Interviewer: How does a nanobody grip a site that mixes exposed strand backbone, greasy side chains and charged groups? The target is a PqqD family peptide modification chaperone from Clostridiaceae.

Target: MIKDTQYILNPDYELRRLQNQLVLTEKNSANTNSELILLNSTGELIIENLLSKKNFKELLTIVSKAFNIQSDLILDDMNSFINNLLSKNIIIKIEK

Starting nanobody: QVQLVESGGGLVQAGDSLRLSCAASGRISSDDALGWFRQALGKEREFVAVIIWEGSFTYYTDSVKGRFTISRDNAKNTVYLQMNSLKPEDTAVYYCARGVPDAFSVSVSLSTVDYWGQGTQVTVSS

The two are predicted to dock like this:
């Protein structure tokens, strides 16, 4: 059951604040093909909480509580965000 | 539906300046990222610069920092790349690109660009 799958930020990526904008970039990019990801405040909260391992339900609860938004309203967007980051290897799975 | 049309390329000498324009048709949302990539003959297309449409954020690849400036004109639905102190290694086809935001982020990379222009050739002779 993949519901218990935990995620963590890939250690090859770093958060930087540039011009009051939170940015995810690859630490050791030798070329310009690396992902440049600009986070809004919700994305920032998600990534900050992925500095340690979290499963999807924990992340959903964290965001729902922090922004006072019903989980159902953000479920699809969060799922898409997590899957997109996984596909780009920006976050990684931790499985037992 | 957004279409992007680049213009302003040409043949110049090293040290010259050139301004590229990218006219967008259709609606551009405030959080969209618009940017420039370039591709030299025989090389991969590479990131040059990005701007958030209704924000102050800009970001540049290291090789152009201090020489190139990205800007926008909302009334004309246009993004510009001012290229100063041009070098022969800046020779490339320059492409305008749009990164589409999701609920939490916007990404600008070769894999996430949804809209490309046709490109405009910039040639810098020594």
């Amino acid at each position: 059951m993949i519901k218990d799958t935990q995620y963590i930020l890939n250690p090859d990526y770093e958060l930087r604040r540039l011009q009051n904008q939170l940015v995810l970039t690859e630490k050791n990019s030798a070329n310009t093909n690396s992902e440049l990801i600009l986070l809004n405040s919700t994305g920032e909260l998600i990534i900050e909480n992925l500095l340690s391992k979290k499963n999807f339900k924990e992340l959903l609860t964290i965001v729902s509580k922090a922004f006072n938004i019903q989980s159902d309203l953000i479920l699809d967007d969060m799922n898409s965000f997590i899957n997109n980051l996984l596909s780009k290897n920006i976050i990684i799975k931790i499985e037992k | 539906q957004v279409q992007l049309v680049e213009s302003g390329g040409g043949l110049v000498q090293a040290g010259d300046s050139l301004r590229l324009s990218c006219a967008a048709s259709g609606r551009i949302s405030s959080d969209d990222a618009l940017g420039w990539f370039r591709q030299a003959l025989g090389k991969e297309r590479e990131f040059v610069a990005v701007i958030i449409w209704e924000g102050s954020f800009t970001y540049y690849t290291d090789s152009v920092k201090g020489r190139f400036t990205i800007s926008r004109d909302n009334a004309k639905n246009t993004v510009y790349l001012q290229m100063n102190s041009l070098k022969p290694e800046d020779t490339a086809v320059y492409y305008c690109a749009r990164g589409v935001p999701d609920a939490f982020s916007v990404s600008v990379s070769l894999s996430t660009v949804d809209y490309w222009g046709q490109g405009t050739q910039v040639t810098v002779s020594s």

Designer: It must pair hydrogen bonds while covering nonpolar surface. The structures and effects on binding here are a model's predictions, presumably reasonable but unmeasured. Numbering runs sequentially along each chain, without an antibody scheme.

Interviewer: In CDR3, Val106 pairs backbones with target Leu38 and packs against it. What does V106T do?

Designer: Predicted binding holds level, so valine stays. Threonine loses the packing but retains the backbone bond, which may matter more.

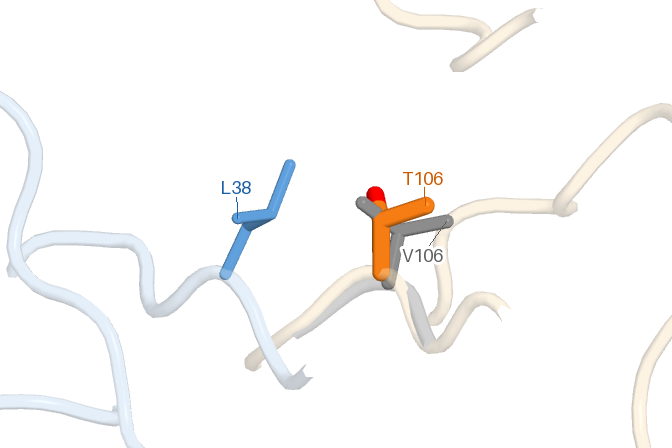
V106T beside target Leu38, with old side chains gray, new ones orange and target residues blue. In every panel, a dashed line is a polar contact in that particular model; some don't hold up in repeat predictions, and the text doesn't count them.

Interviewer: And T58P/F104A? In CDR2, Thr58's backbone bonds to target Gln19. Phe104 pairs backbones with target Asn40 and nestles against helical Thr42, Gly43, Ile46, Asp77, Met78 and Phe81.

Designer: Predicted binding is weaker, and no reliable pose emerges. Alanine probably leaves the helical pocket empty, while proline lacks a backbone NH. Either could be responsible.

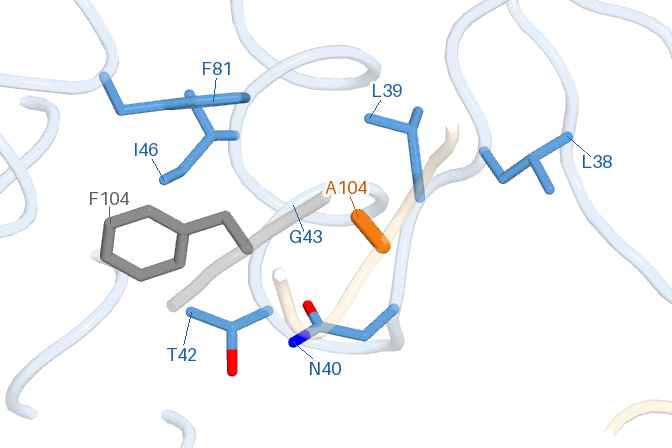
F104A overlaid on the earlier pose, near target Asn40, Ile46 and Phe81.

Interviewer: What about F104Y/V106T, at that pocket and the Leu38 pairing?

Designer: The modelled interface improves, making this the running best. Both backbone pairings persist, and Tyr104 keeps the pocket contacts except target Gly43. Since V106T alone is neutral, tyrosine likely supplies the gain, though no new hydrogen bond explains it.

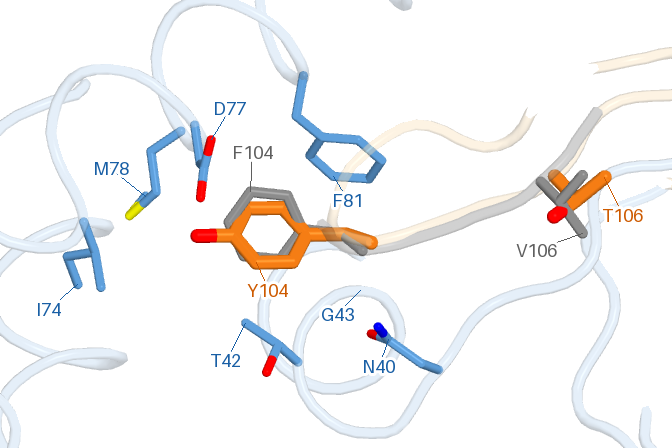
F104Y/V106T with target Asn40, Asp77, Met78 and Phe81.

Interviewer: CDR2's Phe57 lies across target Leu18, Gln19, Gln21, Val23 and Leu38. How does F57W fare?

Designer: Predicted binding barely moves, and phenylalanine remains. Tryptophan bonds to the target backbone at Leu18 and Gln19 but stops packing on Leu18 and Val23, plausibly an even trade.

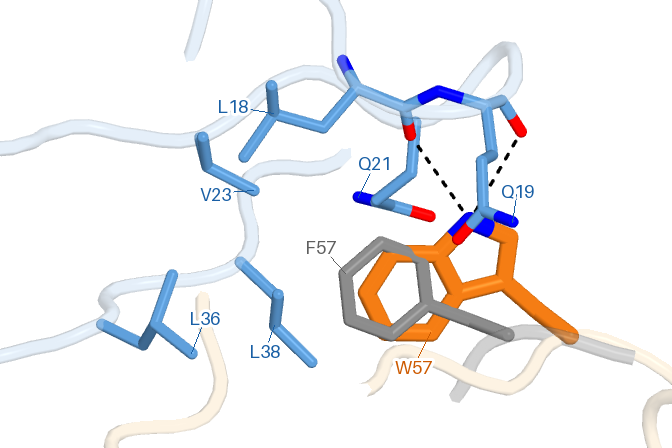
F57W among target Leu18, Gln19, Gln21 and Val23.

Interviewer: F57L/D102W changes that same ring and CDR3's Asp102, which grazes target Phe81 and Asn84.

Designer: The modelled interface is comparable, so neither is kept. The pose shifts: Leu57 packs only on target Gln21, while Trp102 reaches target Ile37, Asn84 and Lys88. New packing may offset the lost contacts, including hydrogen bonds to target Asn40 and Glu35.

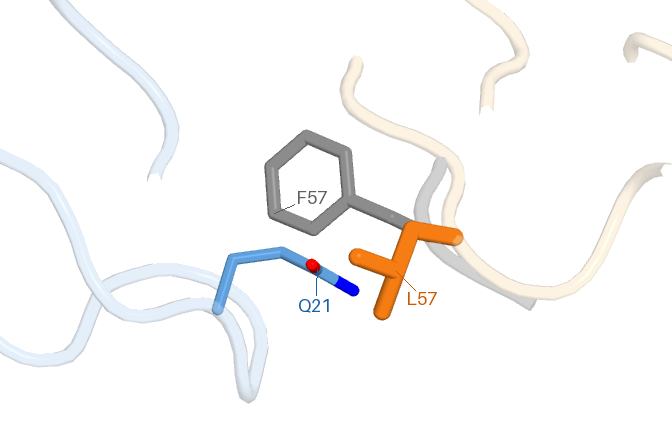
F57L near target Gln21, with the old binder overlaid on the new pose.

Interviewer: Ile52, in CDR2, rests on target Leu38. What happens with I52K?

Designer: Predicted binding is stronger, and Lys52 joins the running best. It hydrogen-bonds to target Gln21, suggesting that a long side chain with a polar tip suits this edge of the greasy patch.

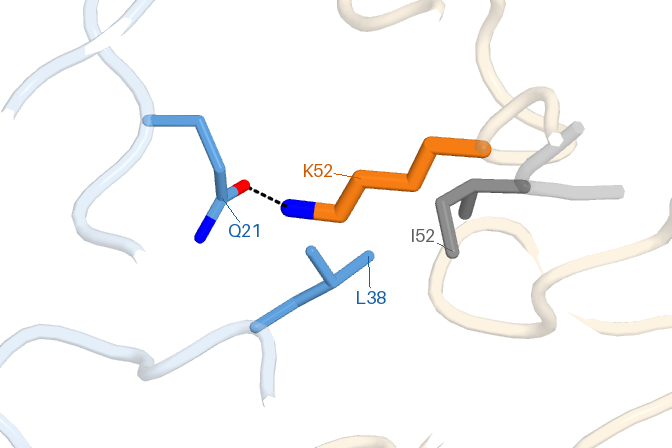
I52K with target Gln21 and Leu38.

Interviewer: Consider A33V/A103E/T112S. CDR1's Ala33 brushes target Leu38, Ala103's backbone bonds to target Asn40 while it packs on Asp77, and Thr112 leans on target Lys88.

Designer: With predicted binding unchanged, the running best stands. Ser112 bonds to target Glu35 and Lys88, but Glu103 puts negative charge beside target Asp77, perhaps cancelling the benefit. Val33 remains peripheral.

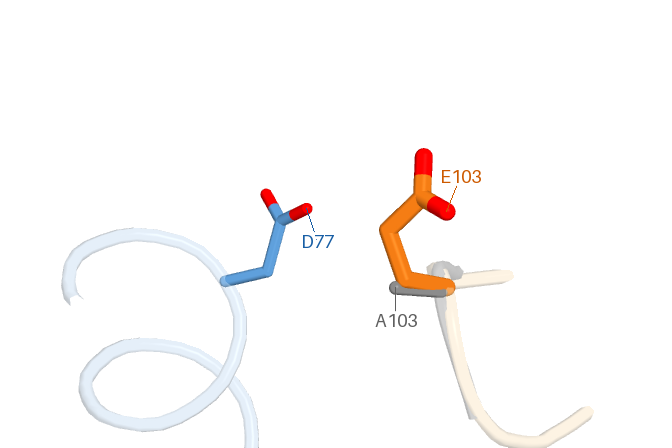
A103E beside target Asp77.

Interviewer: And S29F/G99F/S109A? Ser29 in CDR1 and Gly99 in CDR3 lack steady target contacts; Ser109 bonds to and packs on target Glu35.

Designer: The modelled interface improves, and all three carry forward. Ala109 keeps only the packing, and neither phenylalanine steadily touches the target. Elsewhere, the backbones of framework Arg45 and Phe47 bond to target Asn33, and Lys52 packs on target Leu38. The loops may settle differently, but no single substitution can be credited.

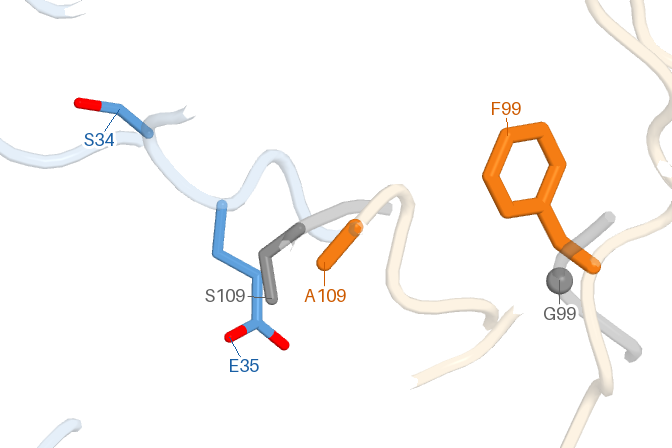
S109A/G99F with target Ser34 and Glu35.

Interviewer: What of A33V/L34M/D114N, in CDR1 and CDR3, where none of the old residues now has a steady target contact?

Designer: Stronger predicted binding makes this the running best. Val33 only skims target Leu38, the others make no steady contact, and binder Val108 loses its Leu38 packing. The contacts leave the gain unexplained.

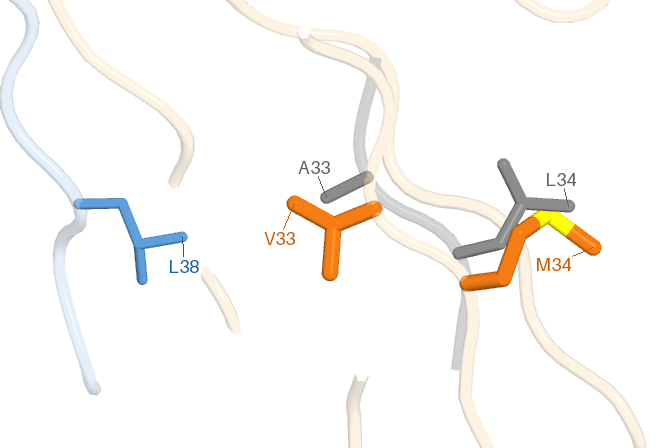
A33V/L34M near target Leu38.

Interviewer: Take F57H/Y59R/S107R. Phe57's patch now includes target Leu36, Tyr59 covers target Leu18 and Leu36, and Ser107 bonds to target Glu35 and Lys88.

Designer: The modelled interface deteriorates sharply, leaving no trustworthy pose. Polar replacements probably cover the leucines poorly, and Arg107 might repel target Lys88.

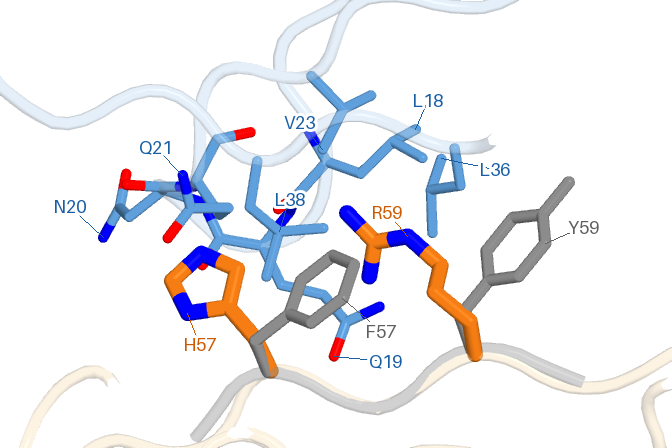
F57H/Y59R overlaid on the earlier pose, by target Leu18, Val23 and Leu36.

Interviewer: F57V/A109L alters the ring on that patch and the alanine against target Glu35. How does it compare?

Designer: Predicted binding is much weaker, with the pose uncertain. Valine may be too short to span the patch, or leucine too bulky beside Glu35.

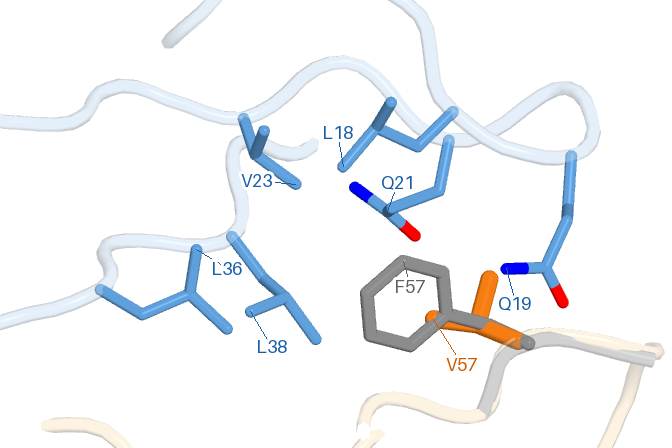
F57V overlaid on the earlier pose, facing target Leu18, Val23 and Leu38.

Interviewer: What about Y59F alone, over target Leu18 and Leu36?

Designer: The modelled interface is essentially the same, so tyrosine stays. Phenylalanine covers both leucines, implying that the hydroxyl is dispensable.

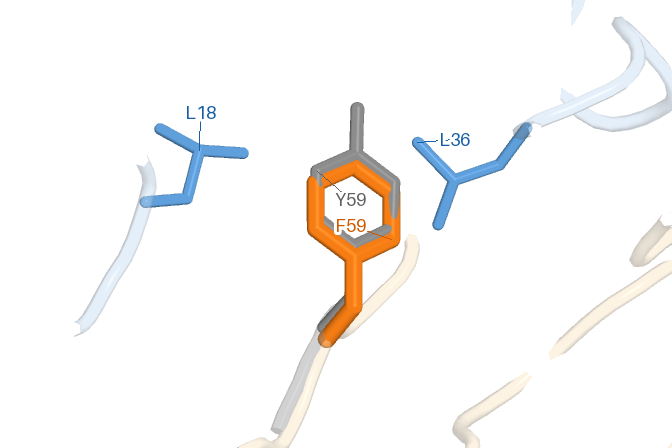
Y59F against target Leu18 and Leu36.

Interviewer: And K52R/Y104F/T106S? Lys52 engages target Gln21 and Leu38, Tyr104 fills the pocket, and Thr106 pairs with Leu38.

Designer: This candidate has weaker predicted binding and is dropped. Those contacts survive, but binder Ser107 loses its bond to target Lys88. The decline fits the earlier preference for Tyr104, although the other substitutions may contribute.

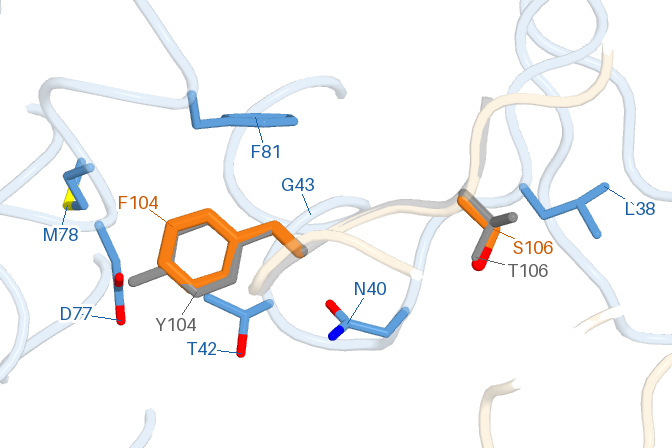
Y104F/T106S with target Leu38, Asn40, Asp77 and Phe81.

Interviewer: T106S/V108Y changes both strand partners: Thr106 pairs with target Leu38, while Val108 pairs with and packs on target Leu36.

Designer: The modelled interface deteriorates greatly, and no dependable pose appears. Both lose the beta branching that favors extended backbone, and tyrosine may crowd Leu36.

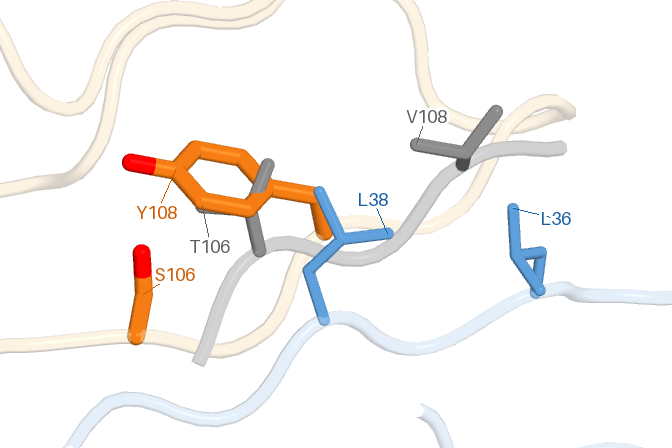
V108Y/T106S overlaid on the earlier pose, along target Leu36 and Leu38.

Interviewer: How about F57H/S105V/V108D? Phe57 and Val108 cover the target's leucines, and Ser105 lightly touches target Ile37, Leu38, Leu39 and Phe81.

Designer: Predicted binding is far weaker, again without a credible pose. Burying aspartate against Leu36 would be costly, though histidine could also hurt, and Val105's role is unknown.

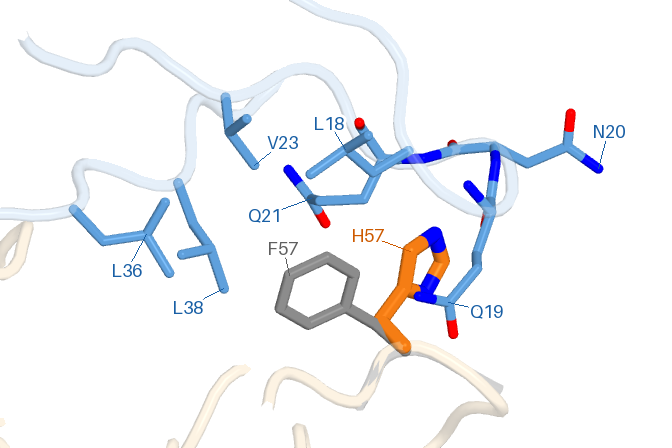
F57H overlaid on the earlier pose, near target Leu18, Gln21 and Leu38.

Interviewer: And S56H/V108T? CDR2's Ser56 just reaches target Gln19, and Val108 holds target Leu36.

Designer: The modelled interface deteriorates markedly. His56 stays marginal, while Thr108 loses the backbone pairing and only grazes target Leu36 and Leu38. Binder Phe47 and Ser107 lose bonds to target Asn33 and Glu35, respectively. Threonine has nearly valine's shape, so its polarity is the likelier cause, though it is not isolated.

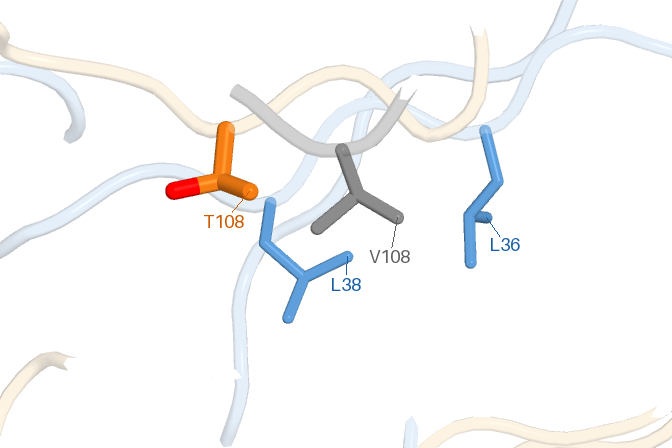
V108T beside target Leu36 and Leu38.

Interviewer: Which design comes out best overall?

Designer: The one carrying S29F/A33V/L34M/I52K/G99F/F104Y/V106T/S109A/D114N. Its modelled interface is confident and far better than at the start.

Sequence: QVQLVESGGGLVQAGDSLRLSCAASGRIFSDDVMGWFRQALGKEREFVAVIKWEGSFTYYTDSVKGRFTISRDNAKNTVYLQMNSLKPEDTAVYYCARFVPDAYSTSVALSTVNYWGQGTQVTVSS

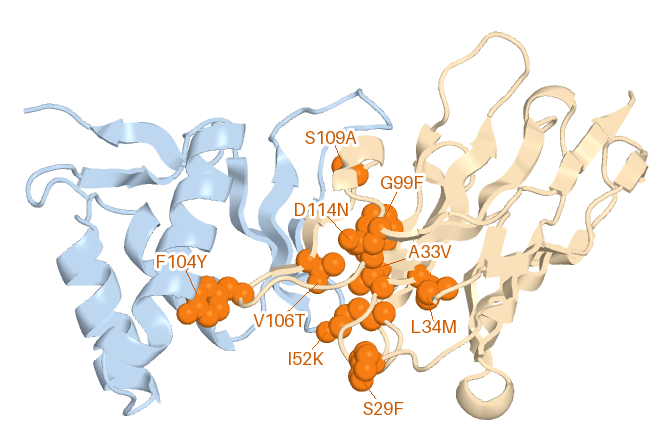
The final complex, target pale blue and binder pale orange, with changed side chains as orange spheres.

Interviewer: So what does this target want?

Designer: The predictions favor binder positions 104, 106 and 108 pairing backbones with target Asn40, Leu38 and Leu36. They favor tyrosine at 104 in the helical pocket, threonine or valine at 106, and nonpolar valine at 108. In CDR2, aromatic rings at 57 and 59 cover the leucine patch, and Lys52 reaches target Gln21. Binder Ser107 links target Glu35 and Lys88.

On evidence from combined substitutions only, the predictions argue against emptying the pocket, histidine or valine at 57, and polar or bulky residues at 108.